User: The target is a GNAT family acetyltransferase.

Target sequence: MIQKRKIRKATLDDIANIQNITKITWNQTYEGLIPSEIQDKFIESAYSNENMEKRVRHSLFLVATVNDRVIGFANFFLRESEAILGAMYISPNEQGKGFGSEILAAALEDLKGVSKIYVEVENGNKTGEAFYQAKGFSLLEEYEDDFYGHILKTKRMVLDNSN

Starting minibinder: MEEEEAREAVRRYVKSREPDLEIVEVKLLDSGEVWIFKARLLIKPGEYEDRIVMVKKRDDGTYAAKAFEYFIYKE

Predicted complex (target, then binder):
Amino acid sequence: MIQKRKIRKATLDDIANIQNITKITWNQTYEGLIPSEIQDKFIESAYSNENMEKRVRHSLFLVATVNDRVIGFANFFLRESEAILGAMYISPNEQGKGFGSEILAAALEDLKGVSKIYVEVENGNKTGEAFYQAKGFSLLEEYEDDFYGHILKTKRMVLDNSN
Amino acid sequence: MEEEEAREAVRRYVKSREPDLEIVEVKLLDSGEVWIFKARLLIKPGEYEDRIVMVKKRDDGTYAAKAFEYFIYKE
Repeated sequence: MIQKRKIRKATLDDIANIQNITKITWNQTYEGLIPSEIQDKFIESAYSNENMEKRVRHSLFLVATVNDRVIGFANFFLRESEAILGAMYISPNEQGKGFGSEILAAALEDLKGVSKIYVEVENGNKTGEAFYQAKGFSLLEEYEDDFYGHILKTKRMVLDNSN
Repeated sequence: MEEEEAREAVRRYVKSREPDLEIVEVKLLDSGEVWIFKARLLIKPGEYEDRIVMVKKRDDGTYAAKAFEYFIYKE
């Protein structure tokens, strides 16, 4: 059976699916590091319905679908001639299938005139880090935070898009 | 008292990550075992970097702060 894959701009109807994907992928990243109840508090604050409506309406927000089911997303913010990839999450069982590459390619069509794209990748998200490296993002800096008794490492990476 | 110490931990955290940006606001969003703040940093008039920062008090009485995502808000 052939799966229909599509990258498109998010709509308000996608918000519940985006919130669910965020919850699942956060749990994958932070299981054993941050209690699930604390993860939920972050998600309820950062991915509230009110914030999601603003993000979908007023930023570059893309979803990946398989047979019309949302399985991943990315949200970009523009800052003059630069962009910030604020979040990219692919449902765990859909990772490694090229969706991140398809989303980034679609985003770059909308980001003409953007010279640099920045992203932050958390420790434990090894698939995400490897993906950005393979796409030509370079390590810009690293920092560590002690949170819930664990040292969490964050990598800030940058893609030169001027060519 | 603890809220203000947590808020100061947020200021130190975001200043370490964005030393050139002015902190405009550190707004409490939720409290409990973990405080959750929105820190707003000025990029230029009408354009801000917002971060959701979680703060937990350690057993030794110090405060741990960590942001996970951020976005750009434009008026």

Expert: All structures and binding outcomes here are computed predictions, with nothing measured.

User: What does the binder substitution F68→M do?

Expert: F68, on strand 4, sits among the target's W26, Y30, I34, F42, F147 and L152. Predicted binding is reduced. Methionine reaches only W26, Y30 and F42, suggesting that a ring fills this hydrophobic pocket better. The starting design remains the reference, the best so far, on which each new design builds.

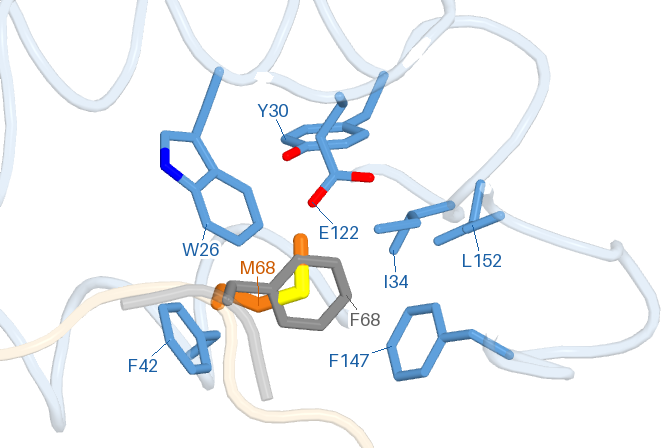
F68→M near target W26, Y30 and F42, with the old side chain gray, the new one orange and target residues blue. The close-ups each come from a single predicted structure, whose polar contacts are dashed; the text goes by what most predictions agree on, which may be fewer bonds.

User: What about Y13→A?

Expert: Y13, on helix 1, rests against target D145 and hydrogen-bonds to it. Predicted binding is essentially unchanged, so the reference stays. Alanine makes no lasting contact, which implies that the tyrosine is dispensable.

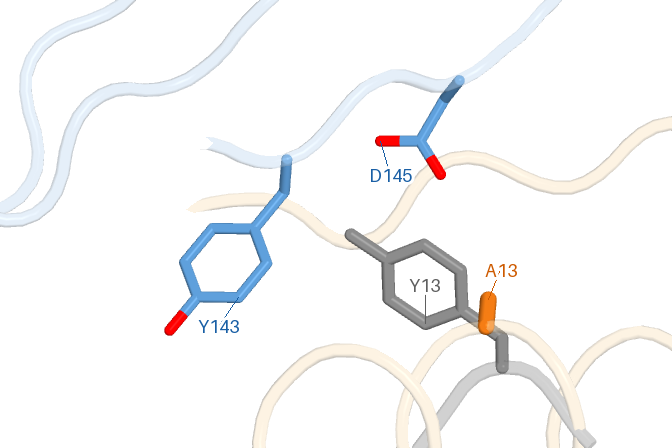
Y13→A beside target Y143 and D145.

User: And Y13→F, F68→Y and Y73→F together?

Expert: Y13 bonds to target D145, F68 fills the hydrophobic pocket, and Y73, on strand 4, touches target K54. The modelled interaction gets weaker, and none is kept. F13 only grazes D145, F73 loses contact, and Y68 trades target F147 and L152 for E122. A hydroxyl may suit the pocket poorly, but its effect is not isolated.

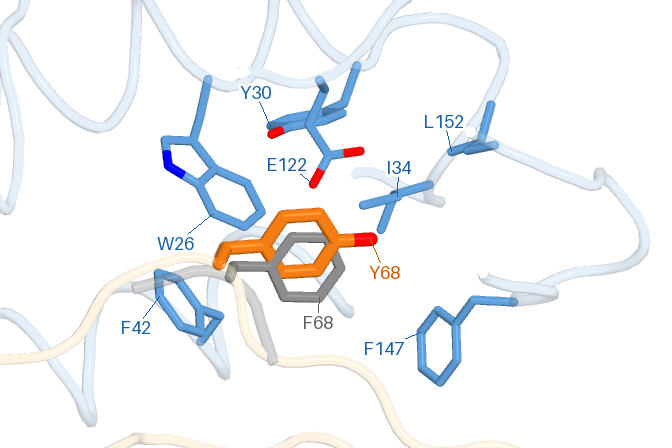
F68→Y among target W26, F42, E122 and F147.

User: How do L29→V, E33→K and M54→S fare?

Expert: L29, on strand 1, brushes target S45, loop residue E33 hydrogen-bonds to target Y148, and M54, on strand 3, meets target I38, F42 and F147. The predicted effect is negative, so the set is dropped. V29 still brushes S45, K33 loses Y148, and S54 hardly reaches I38 and F147. Losing either the hydrogen bond or the hydrophobic bulk could be responsible.

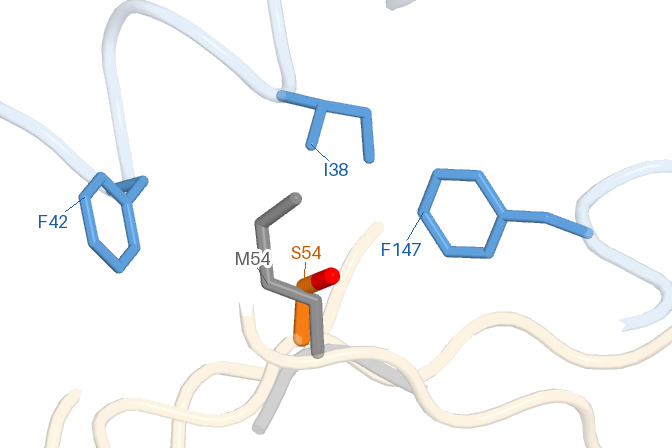
M54→S beside target I38, F42 and F147.

User: What happens with I52→F?

Expert: I52, on strand 3, lies against target F42 and A46. The modelled interaction gets stronger, and this design becomes the reference. Phenylalanine has the same partners but probably covers their nonpolar surface more fully. Among other shifts, binder M54 now reaches target W26.

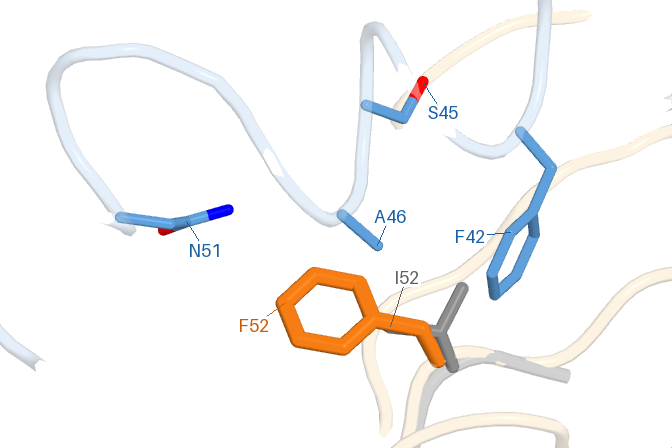
I52→F near target F42, S45, A46 and N51.

User: What about E18→I, I36→L and E49→G?

Expert: Loop residue E18 skims target R79, I36 on strand 2 contacts target K41 and F42, and E49 on strand 3 forms a salt bridge with R79. Together they reduce predicted binding and are discarded. I18 and G49 have no stable partners, and L36 retains only K41. Lost contacts may matter, as may a flexible glycine within a strand.

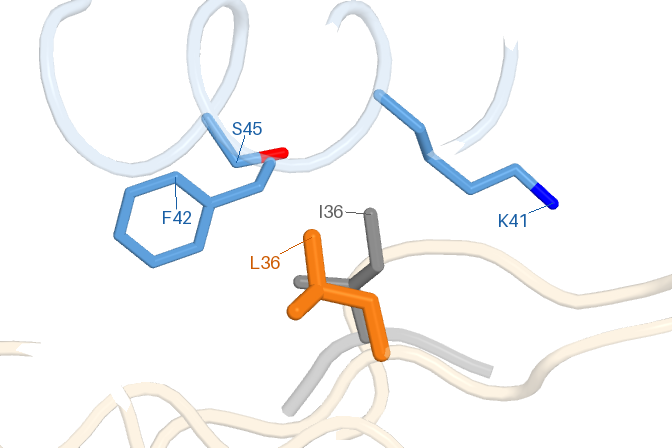
I36→L beside target K41, F42 and S45.

User: And Y73→W?

Expert: Y73 leans on target K54. The predicted effect is neutral, so tyrosine stays. Tryptophan finds no steady partner, suggesting that this contact contributes little.

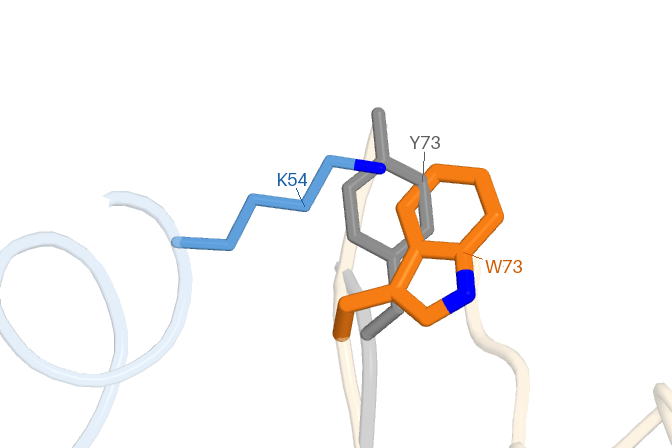
Y73→W near target K54.

User: What does E69→F do?

Expert: E69, on strand 4, hydrogen-bonds to target W26, Y47 and Y89 and touches F42. Predicted binding is about the same, and the reference stands. The ring lies against target F42, Y47 and R55, perhaps making up for the lost hydrogen bonds through packing.

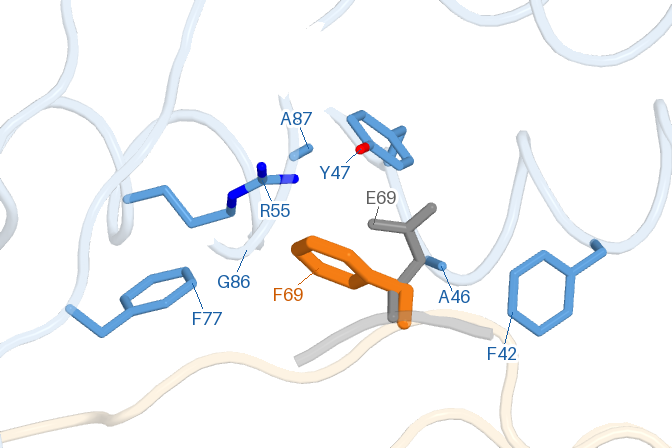
E69→F among target F42, Y47 and R55.

User: How about R17→K?

Expert: R17, on helix 1, pairs with target E141 and rests on Y143. The modelled interaction holds level, and arginine is retained. Lysine keeps only Y143, so the salt bridge appears optional.

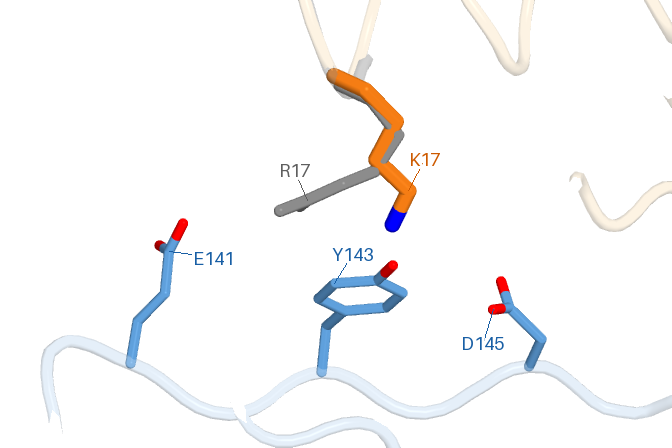
R17→K near target E141, Y143 and D145.

User: And R17→N, R58→K and F68→Y?

Expert: R17 contacts target E141 and Y143, R58 on strand 3 bridges to target D146, and F68 occupies the pocket. Predicted binding is sharply reduced, and all are dropped. N17 and K58 scarcely reach Y143 and D146, respectively, while Y68 loses target F147. Several losses along this acidic and aromatic stretch of the target may add up.

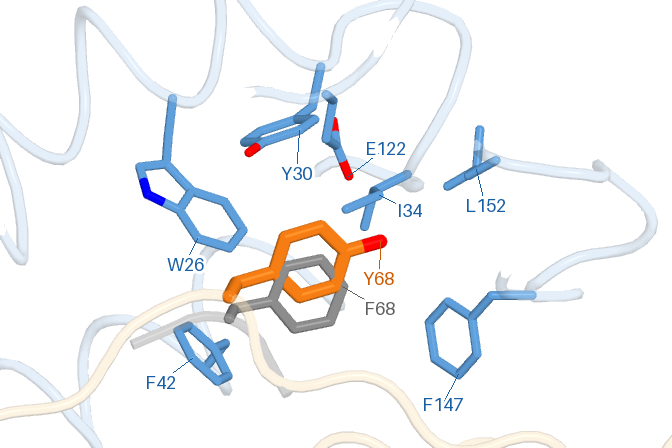
F68→Y amid target W26, Y30, I34 and F147.

User: What comes of V55→W?

Expert: V55, on strand 3, has only a glancing contact with target F147. The modelled interaction weakens, so valine stays. Tryptophan gains no lasting contact, and neighboring binder K56 loses F147, possibly because the bulky ring disturbs how the strand sits.

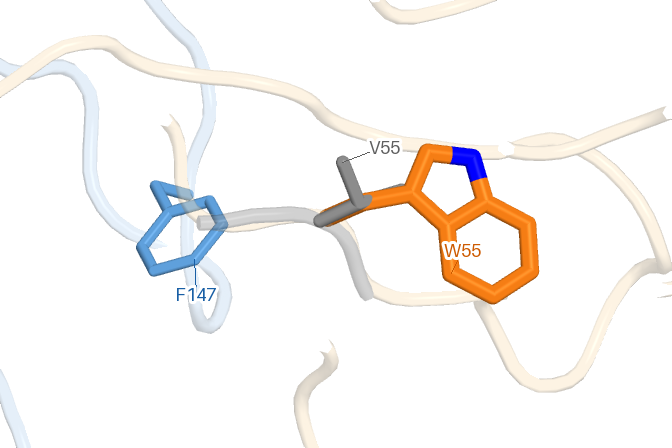
V55→W near target F147.

User: What about Y13→K?

Expert: Y13 still hydrogen-bonds to target D145. Predicted binding is improved, and K13 joins F52 in the reference. Lysine forms a salt bridge with D145, and binder R17, E18 and R51 also gain salt bridges. Since alanine is neutral here, the benefit likely comes from adding a complementary charge more than from removing the ring.

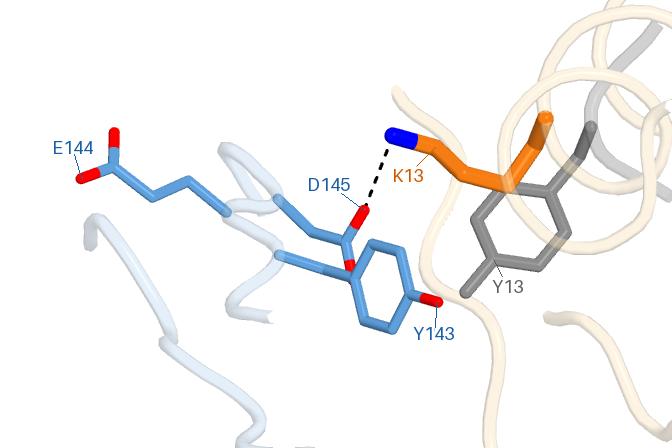
Y13→K beside target Y143, E144 and D145.

User: And E49→M?

Expert: In this reference, E49 only skims target R79. There is no appreciable change in predicted binding, and glutamate stays. Methionine makes no steady contact, consistent with a peripheral position.

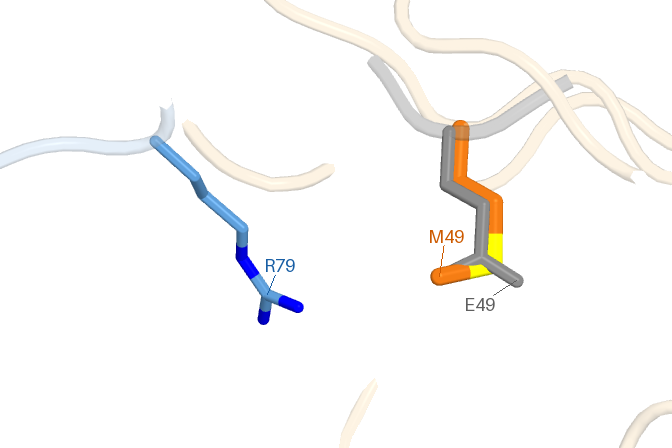
E49→M near target R79.

User: How do R51→A, E69→D and Y70→S fare?

Expert: R51, on strand 3, pairs with target E120 but sits near the like-charged R156. E69 bonds to target W26, Y47 and Y89, while Y70, on strand 4, touches target I84 and E120. The net predicted effect is neutral, leaving the reference in place. A51 loses contact, D69 keeps Y47 and bridges to target R55, and S70 grazes R55 and F77. Gains and losses may cancel.

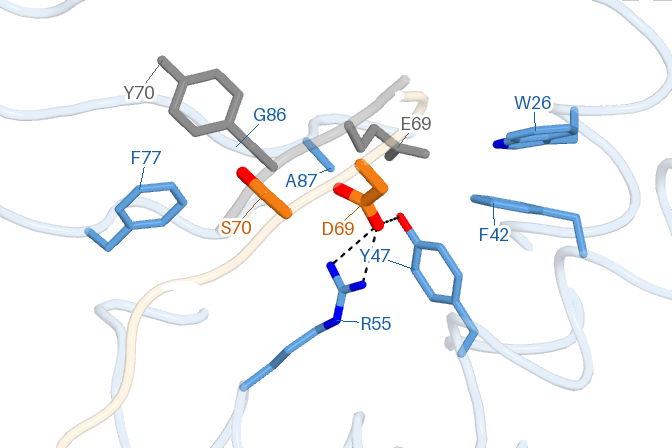
E69→D and Y70→S near target Y47, R55 and F77.

User: What about F52→L, K66→V and E69→Q?

Expert: F52 covers target F42 and A46, and E69 has the same hydrogen bonds as before. K66, on strand 4, bridges to target E122 and D145, hydrogen-bonds to T154 and lies along F147 and L152. The modelled interaction gets much weaker, and none is kept. L52 retains its partners, V66 only touches D145 and F147, and Q69 meets target A46 and Y47 without hydrogen bonds. Because position 69 tolerates losing those bonds, the loss of lysine's polar network is a likelier cause, though the smaller L52 may contribute.

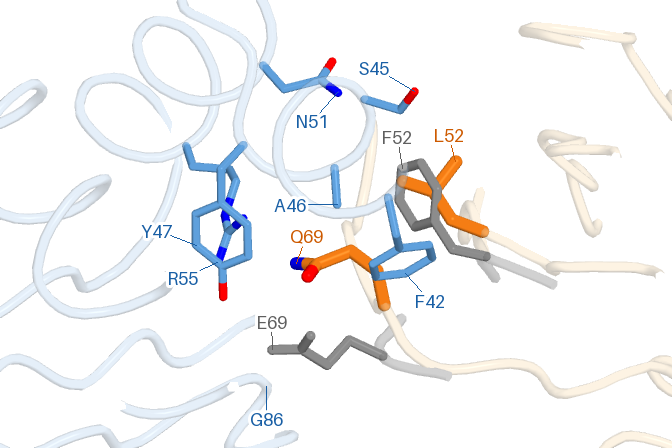
E69→Q and F52→L near target F42, A46 and Y47.

User: And V24→L, E69→S and Y70→S?

Expert: V24, on strand 1, has no regular target contact. E69 bonds to target W26, Y47 and Y89, and Y70 touches target I84 and E120. The predicted effect is positive, making this the reference. L24 stays off the interface, S69 touches target F42 and hydrogen-bonds to Y47 and R55, and S70 brushes R55 and F77. Binder D50 also gains a salt bridge with target K54. Smaller side chains may let strand 4 settle better, but no single substitution can be credited.

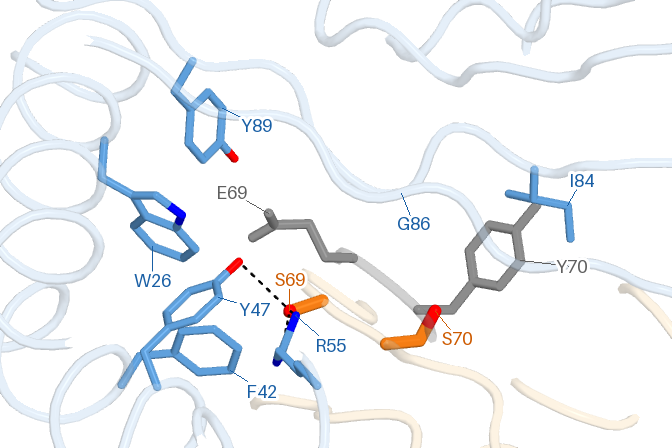
E69→S and Y70→S near target Y47, R55 and I84.

User: Which design is best overall?

Expert: The current reference, which carries Y13→K, V24→L, I52→F, E69→S and Y70→S. Its predicted binding is greatly improved over the start, and its interface is modelled with confidence.

Final sequence: MEEEEAREAVRRKVKSREPDLEILEVKLLDSGEVWIFKARLLIKPGEYEDRFVMVKKRDDGTYAAKAFSSFIYKE

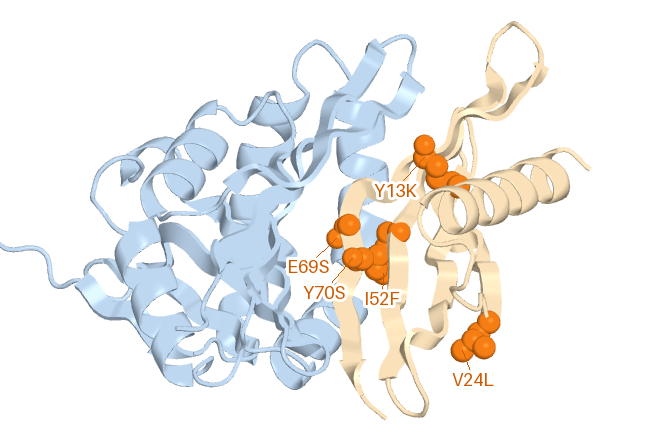
The final complex, with the target pale blue, the binder pale orange and side chains that differ from the start as orange spheres.

User: What does this target want from a binder?

Expert: The predictions favor a hydrophobic center, with binder F68 in the pocket lined by target W26, Y30, F42 and F147, and binder F52 over target F42 and A46. Binder M54 and I36 probably extend that center, though the evidence comes from combined substitutions.

Beside it, they favor positive side chains facing the target's acids: binder K13 at D145 and, less directly supported, K66 at E122 and D145 and R58 at D146. Serines at binder positions 69 and 70 do well together with L24, while positions 17, 49 and 73 tolerate the single substitutions tried.

The predictions argue against methionine at binder position 68 and tryptophan at 55. They also disfavor the combinations that put tyrosine at 68, shrink M54, remove the charge at 66 or place glycine in strand 3.